Scientist: The target is the regulatory protein RecX from Gammaproteobacteria: MILSAQPRQSSDSDPVVAAQRQALRLLAGREHSRLELERKLASRGFDASAIGEALVRLEREGALDESRLAERYVEERIDKGFGPLRIRSELRNKGVDDALIDRCLQGSSETWEARLAAVCDRRFGAEPPEDRADVARRARFLAQRGFPTESIRRLLRWND

The starting minibinder is: SEKEMEELKKEAKELEKLYEDVVAQKENGNSEDLKIILEIIEEILAFIIELMLDVEKEMRKKQ

Modelled complex:
């Protein structure tokens, strides 16, 4: 175990302060959700009471900010070609509440359909599907990316 | 065509494999999020089956 940043056990006069320091080190690397920090701090031996109080302090100071996490996460996943249903699932797994997820994913429907089209064009080119098997291949890929079925059907026009 | 049908069957098999892979990951305790993904996979599979039926009808009409 390599915990060079961990204070020696005999110097743990305040376990809340120790938990807070450890969480700040994690946050310096990237944004985290409250749930992610709870899990990481628990695995490092902090008890739930110390973790809870440390995270309240970090939220009050702005070091822990789930809105900032969610906004940056959505931006990154969109850039990587993922759809809103997959991004929502990933943020729920991080413990982000649904109201915040809804706000972060609340782009216009035209924006999400433009992103879907761009993802499809990047993978398959701008030409229409050659046959029904090509439609199926494209639909499977876009579903894996987490785009809604109705948007995929409109893009591929399989009900025309 | 028989080739189009075979390719559609291949895509259906890939979706079934994906479905099974997603189900196998349920032990992370977040089964509600996985249900949304599974529903999408099921809807696309149903769509592929519709395409296969269309191909079958076209092949019978050519007889």
């Amino acid at each position: 175990m390599i915990l060079s940043a961990q204070p020696r056990q005999s110097s743990d006069s305040d376990p809340v302060v120790a938990a807070q320091r450890q969480a700040l080190r994690l946050l310096a690397g990237r944004e985290h959700s409250r749930l992610e920090l709870e899990r990481k701090l628990a695995s490092r031996g902090f008890d739930a009471s110390a973790i809870g109080e440390a995270l309240v302090r970090l939220e009050r100071e702005g070091a822990l900010d789930e809105s900032r996490l969610a906004e940056r996460y959505v931006e990154e996943r969109i850039d990587k070609g993922f759809g809103p249903l997959r991004i929502r699932s990933e943020l729920r797994n991080k413990g982000v509440d649904d109201a915040l997820i809804d706000r972060c994913l609340q782009g216009s429907s035209e924006t999400w359909e433009a992103r879907l089209a761009a993802v499809c064009d990047r993978r398959f080119g701008a030409e229409p599907p050659e046959d029904r098997a090509d439609v199926a291949r494209r639909a499977r890929f876009l579903a894996q990316r987490g785009f809604p079925t109705e948007s995929i059907r409109r893009l591929l026009r399989w009900n025309d | 065509s028989e080739k189009e049908m075979e390719e559609l069957k291949k895509e259906a098999k890939e979706l079934e494999k994906l479905y099974e892979d997603v189900v196998a990951q349920k032990e992370n305790g977040n089964s509600e999020d996985l249900k949304i993904i599974l529903e999408i996979i099921e809807e696309i599979l149903a769509f592929i089956i519709e395409l296969m039926l269309d191909v079958e009808k076209e092949m019978r009409k050519k007889q």

Colleague: All structures and effects of swaps here are computed predictions, not measurements.

Scientist: What does E7→Q + E14→D do? Binder E7 touches target A133 and pairs with R137, near the like-charged D131, while E14 rests on target R140.

Colleague: It is predicted to be harmless, and the start remains the working design. Q7 loses its salt bridge and D14 gains one with target R140, so the two may cancel.

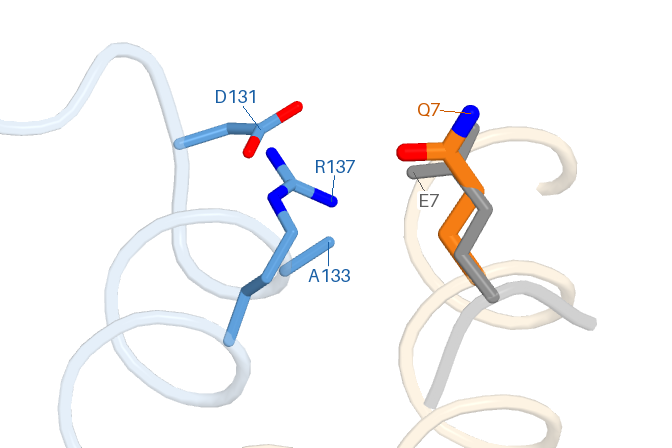
E7→Q, with the old side chain gray, the new one orange, and target D131, A133 and R137 blue. The close-ups each come from a single predicted structure, whose polar contacts are dashed; the text follows the consensus of the predictions, so the two can differ.

Scientist: And E11→N + I36→L? E11 lies against target A136 and R137 and pairs with R140; I36 grazes target L85 and R92.

Colleague: Predicted affinity is lower. No reliable bound arrangement emerges, so contacts cannot explain why.

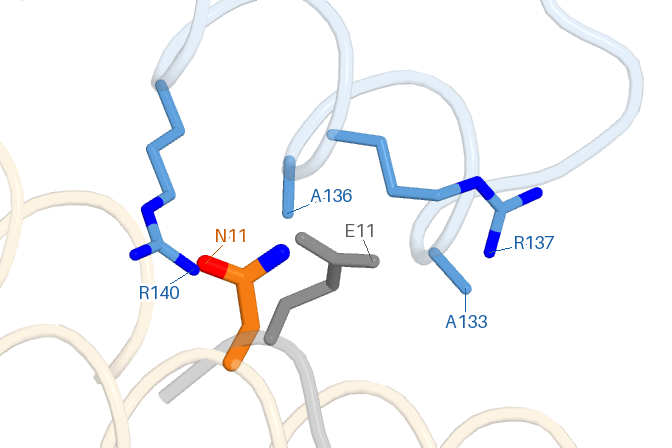
E11→N near target A136, R137 and R140.

Scientist: What about I40→F + I44→Y? In the second helix, I40 contacts target L85 and A143, and I44 contacts target A139 and A143.

Colleague: That is expected to hurt badly. The binder's placement becomes uncertain, perhaps because the aromatic rings are too bulky against those alanines.

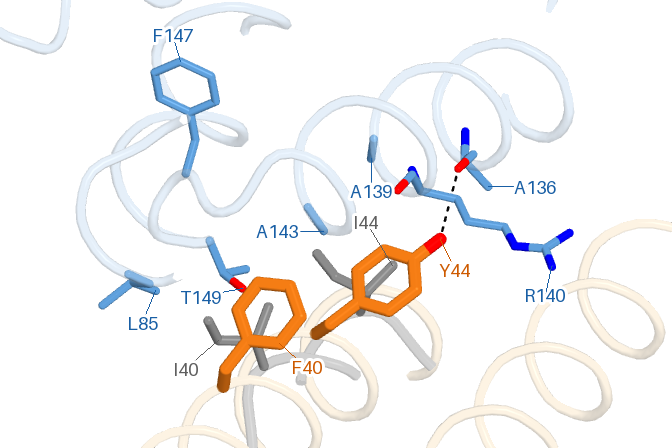
I40→F and I44→Y with target L85, A139 and A143.

Scientist: Take E32→D + I40→Q, changing that same I40 and a glutamate with no stable target contact.

Colleague: This is predicted to improve binding and becomes the working design. Q40 still touches target A143 and adds a hydrogen bond to the target's F147 backbone, which isoleucine's side chain cannot make. D32 finds no regular partner, so Q40 is the likelier cause, though neither swap is isolated.

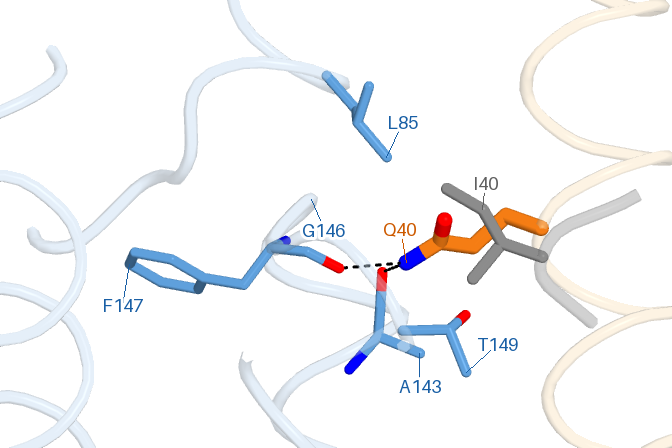
I40→Q with target L85, A143 and F147.

Scientist: How does I36→V + I44→V compare? I36 brushes target L85 and R92, and I44 now sits against target A143 and T149.

Colleague: Predicted affinity hardly moves, so neither is kept. V36 settles on target L85 and V44 on target A139, suggesting that smaller aliphatic groups suffice.

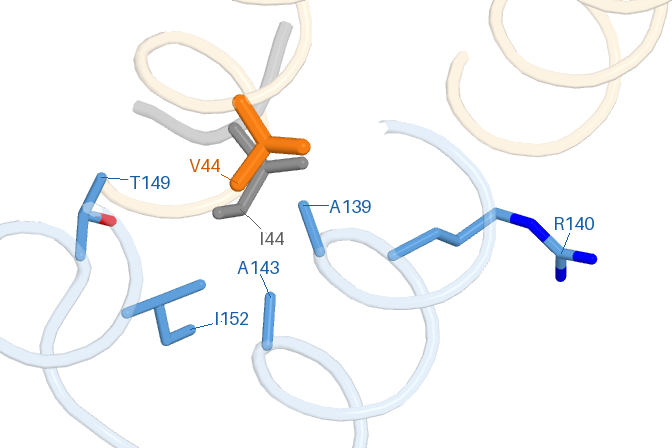
I44→V with target A139, A143 and T149.

Scientist: And N30→I + I48→L + E58→M? Loop residue N30 skims target R92 and N93, I48 covers target A136, and E58 pairs with target R132.

Colleague: The variant is predicted to be very harmful. L48 still covers A136, but I30 and M58 make no lasting contact. The lost salt bridge may matter, as may leucine's different branching.

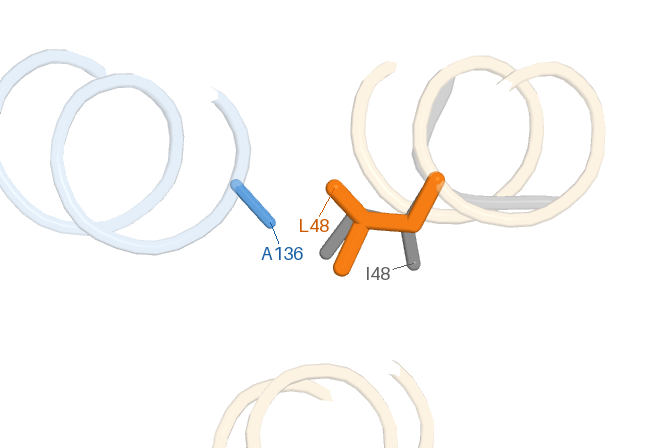
I48→L beside target A136.

Scientist: What of E7→K + V55→I? E7 meets target A133 and R137, and V55 leans on target R132.

Colleague: It is expected to hurt. I55 keeps its contact, while K7 touches A133 without the salt bridge. Q7 loses that bridge with no net cost, so placing positive charge near an arginine may be the trouble, though I55 could contribute.

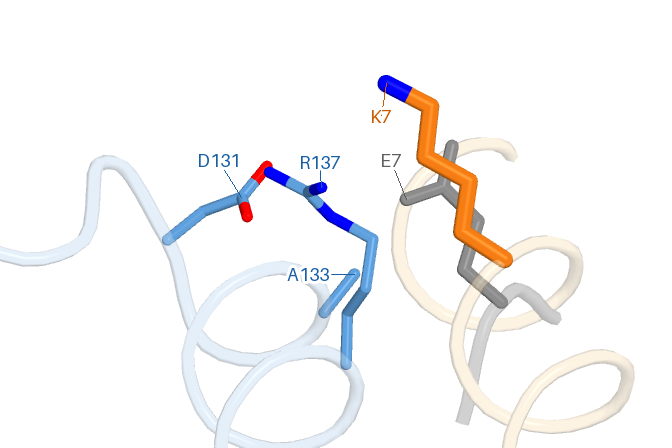
E7→K near target D131, A133 and R137.

Scientist: Consider L15→H + F47→L + E58→K. L15 rests on target R140, F47 spans target V135, A139 and R153, and E58 pairs with target R132.

Colleague: Predicted affinity is far lower, with no dependable placement. Reduced hydrophobic packing and a lysine facing an arginine are both plausible causes.

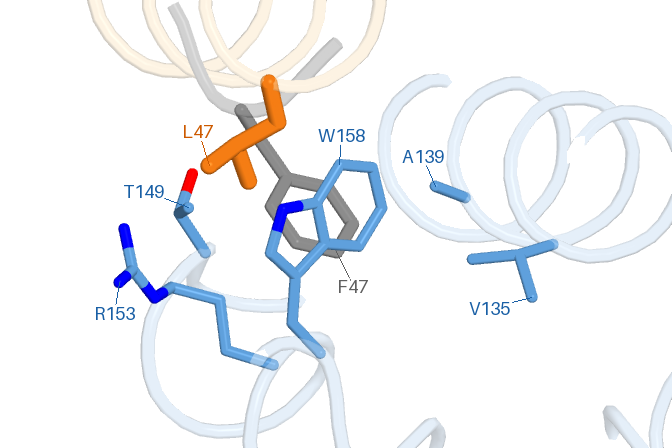
F47→L with target V135, A139 and R153.

Scientist: And N30→S + I36→Y + E43→T? The first two positions touch the target only lightly, while E43 hydrogen-bonds to target T149.

Colleague: It is predicted to be harmless, and the working design stands. S30 has no partner, Y36 meets target L85, and T43 touches T149 without the bond. Binder Q40 shifts its hydrogen bonding from target F147 to T149, possibly compensating.

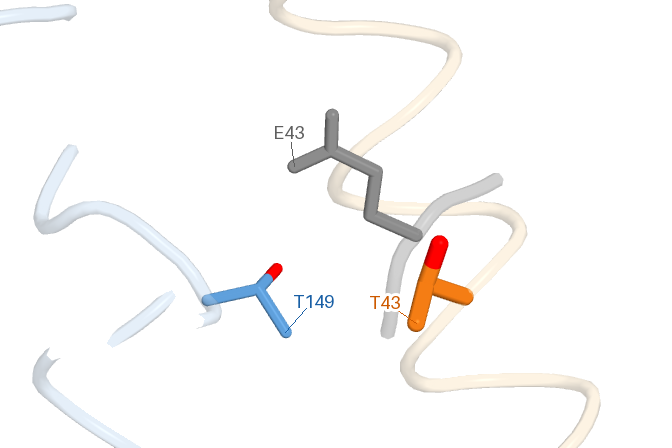
E43→T beside target T149.

Scientist: What if the earlier valines return in E11→F + I36→V + I44→V? E11 still contacts target A136, R137 and R140.

Colleague: That is predicted to impair binding severely. F11 keeps the packing but loses the R140 salt bridge, both valines largely disengage, and binder L18 leaves target Q144. The valines alone are tolerated, which implicates F11, whose ring may prop the surfaces apart.

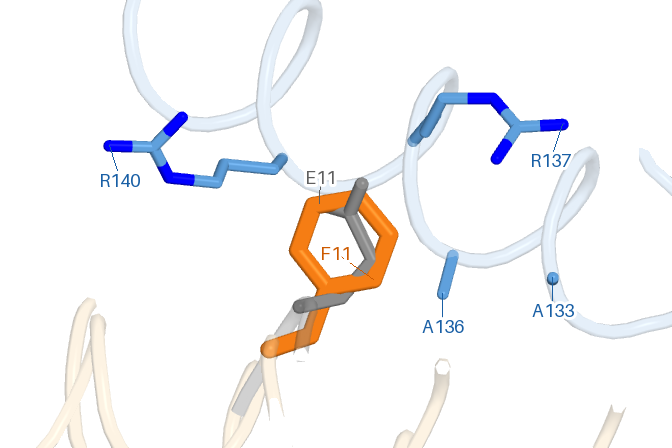
E11→F near target A136, R137 and R140.

Scientist: Then E11→V + I44→L + K62→A? E11 has those same partners, I44 touches target A143 and T149, and K62 has none.

Colleague: Predicted affinity is about the same, and nothing is carried forward. V11 rests on target A136, L44 meets target A139, and binder E14 takes over pairing with R140. E11's salt bridge therefore seems replaceable.

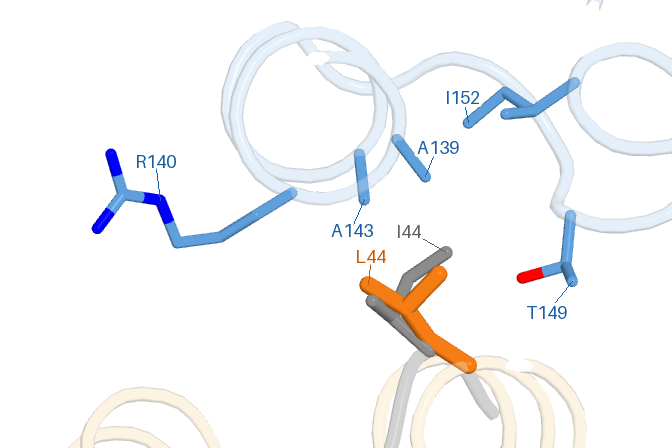
I44→L with target A139, A143 and T149.

Scientist: How about D33→E + F47→Y + E58→Q? D33 contacts target S89 and N93, F47 covers target V135, A139 and R153, and E58 pairs with target R132.

Colleague: The combination is predicted to be harmful. E33 moves to target R92, Y47 leaves A139 and hydrogen-bonds to the target's L156 backbone, and Q58 holds R132 by a hydrogen bond only. The new contacts apparently do not repay those lost.

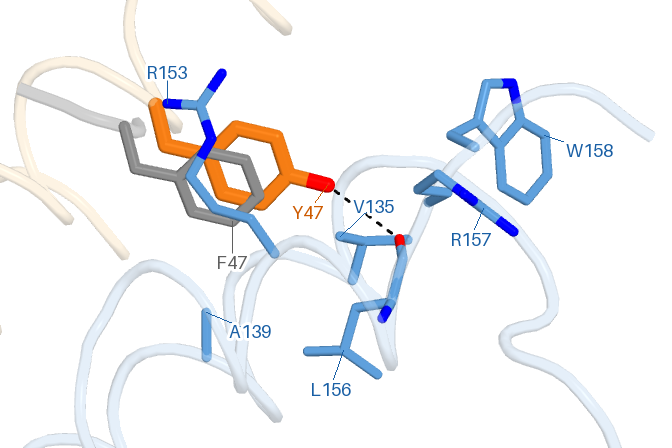
F47→Y with target V135, A139, R153 and L156.

Scientist: And Q40→M + E43→K + L51→E? Q40 and E43 hydrogen-bond to target F147 and T149 respectively, and L51 lies on target R132 and V135.

Colleague: Predicted affinity drops sharply, and the complex is too uncertain to read. Methionine cannot donate glutamine's hydrogen bond, and burying a charge at binder position 51 is probably costly.

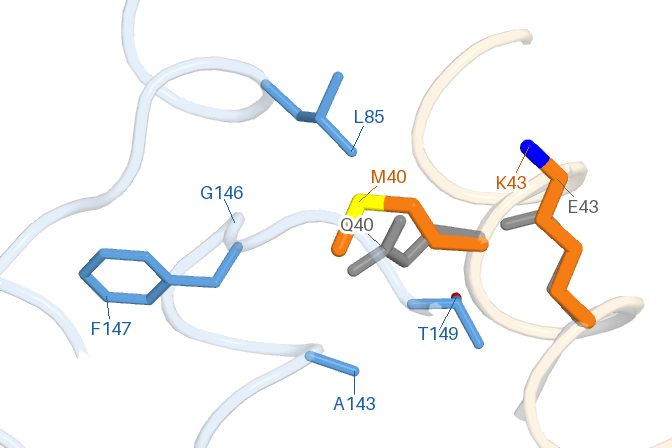
Q40→M and E43→K overlaid on the working design's pose, with target A143, F147 and T149.

Scientist: What does E4→H + D33→E + E43→K do? E4 sits by target D131 and bonds to the R132 backbone, D33 contacts target S89 and N93, and E43 bonds to target T149.

Colleague: It is expected to hurt greatly. H4 hydrogen-bonds to D131 and E33 pairs with target R92, but the original hydrogen bonds at these positions disappear. Those losses, or adding lysine against an arginine-rich surface, may outweigh the gains.

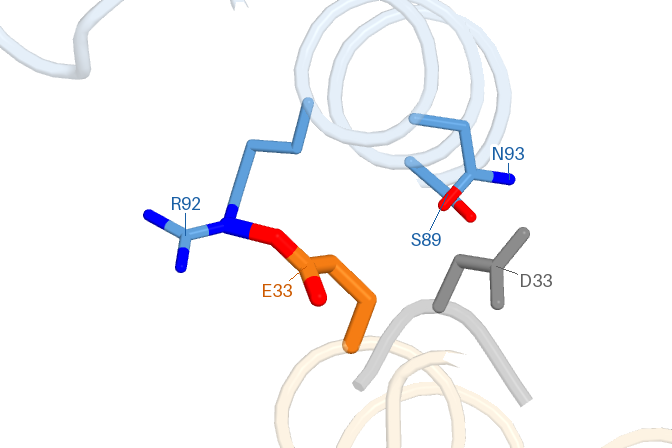
D33→E with target S89, R92 and N93.

Scientist: And D33→Q + I37→T + I48→M? D33 rests on target S89 and N93, I37 just reaches S89, and I48 covers target A136.

Colleague: This variant is predicted to be very harmful. It has no trustworthy bound position, so the cause stays open.

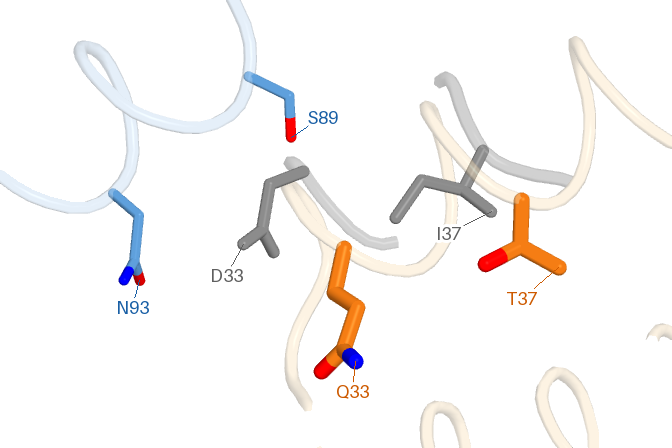
D33→Q and I37→T overlaid on the working design's pose, with target S89 and N93.

Scientist: What about E14→L + L18→D + I48→V? The old residues touch target R140, Q144 and A136, respectively.

Colleague: Predicted affinity is far higher, and this becomes the working design. L14 lies against R140, D18 forms a salt bridge with it as binder E11 gives its own up, and V48 still covers A136. Leucine along the arginine's hydrocarbon stem and aspartate at its charged tip could suit it well, though no single swap can take the credit.

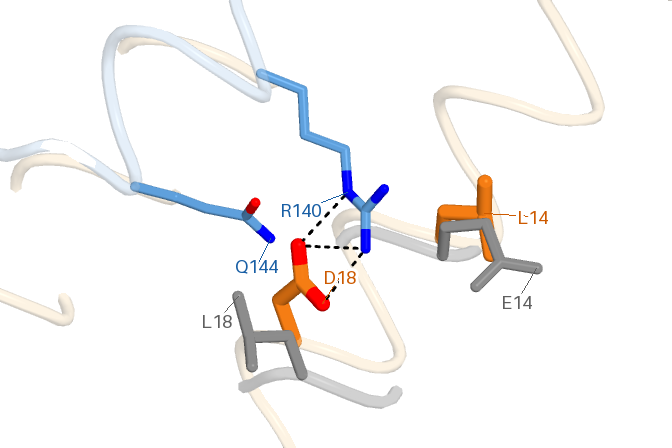
E14→L and L18→D with target R140 and Q144.

Scientist: And L8→F + N30→S + E43→L? L8 contacts target R132 and A133, N30 skims target R92 and N93, and E43 bonds to target T149.

Colleague: It is predicted to impair binding heavily. F8 extends to target A136, which binder E11 leaves, and S30 has no partner. L43 touches T149 without bonding, and binder Q40 loses its bond to target F147. Since S30 and T43 are tolerated together earlier, crowding by F8 or losing hydrogen bonds at both 40 and 43 seems likeliest.

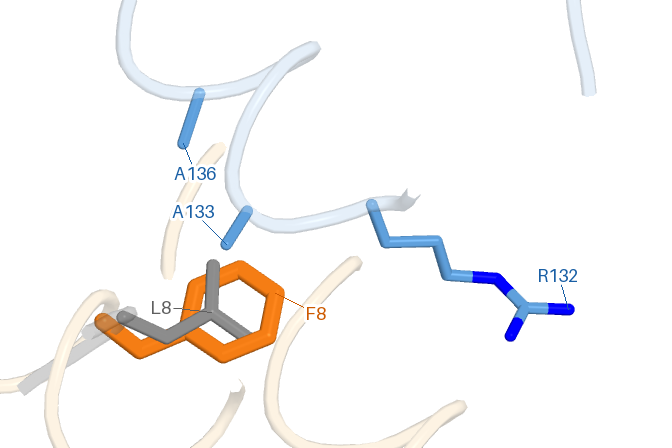
L8→F with target R132, A133 and A136.

Scientist: Which design is best overall?

Colleague: The one carrying E14→L + L18→D + E32→D + I40→Q + I48→V, with a confidently modelled interface and far higher predicted affinity than the start: SEKEMEELKKEAKLLEKDYEDVVAQKENGNSDDLKIILEQIEEILAFVIELMLDVEKEMRKKQ

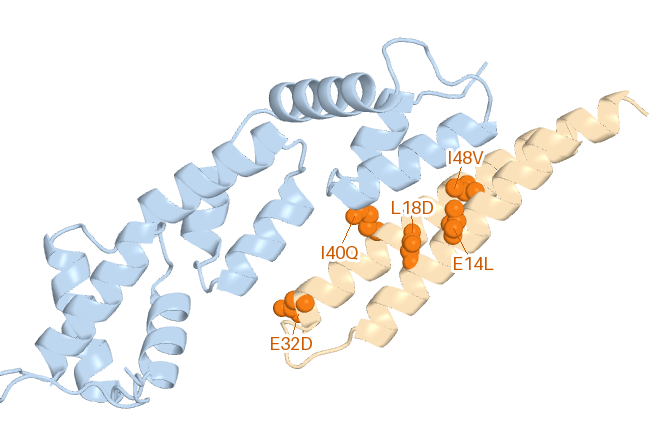
The final complex, with the target pale blue, the binder pale orange and the changed side chains as orange spheres.

Scientist: So what does RecX want from a binder?

Colleague: The predictions favor acidic residues around a compact hydrophobic center. Binder E4 and E58 pair with target R132, E7 with R137, D18 with R140, D32 and D33 with R92, and E50 with R153. Binder L14 and L15 also give R140 nonpolar support.

In the center, binder I44, F47, V48 and L51 cover target V135, A136, A139 and A143. Aliphatic side chains suit position 44, and phenylalanine is favored at 47. Beside them, the predictions prefer polar groups at binder 40 and 43, able to hydrogen-bond to the target's F147 backbone or T149.

They disfavor an aromatic ring at binder 11. Less certainly, because the swaps come in groups, they also disfavor rings at 8, 40 and 44, lysine at 7, 43 and 58, longer side chains at 33, and a charge at 51.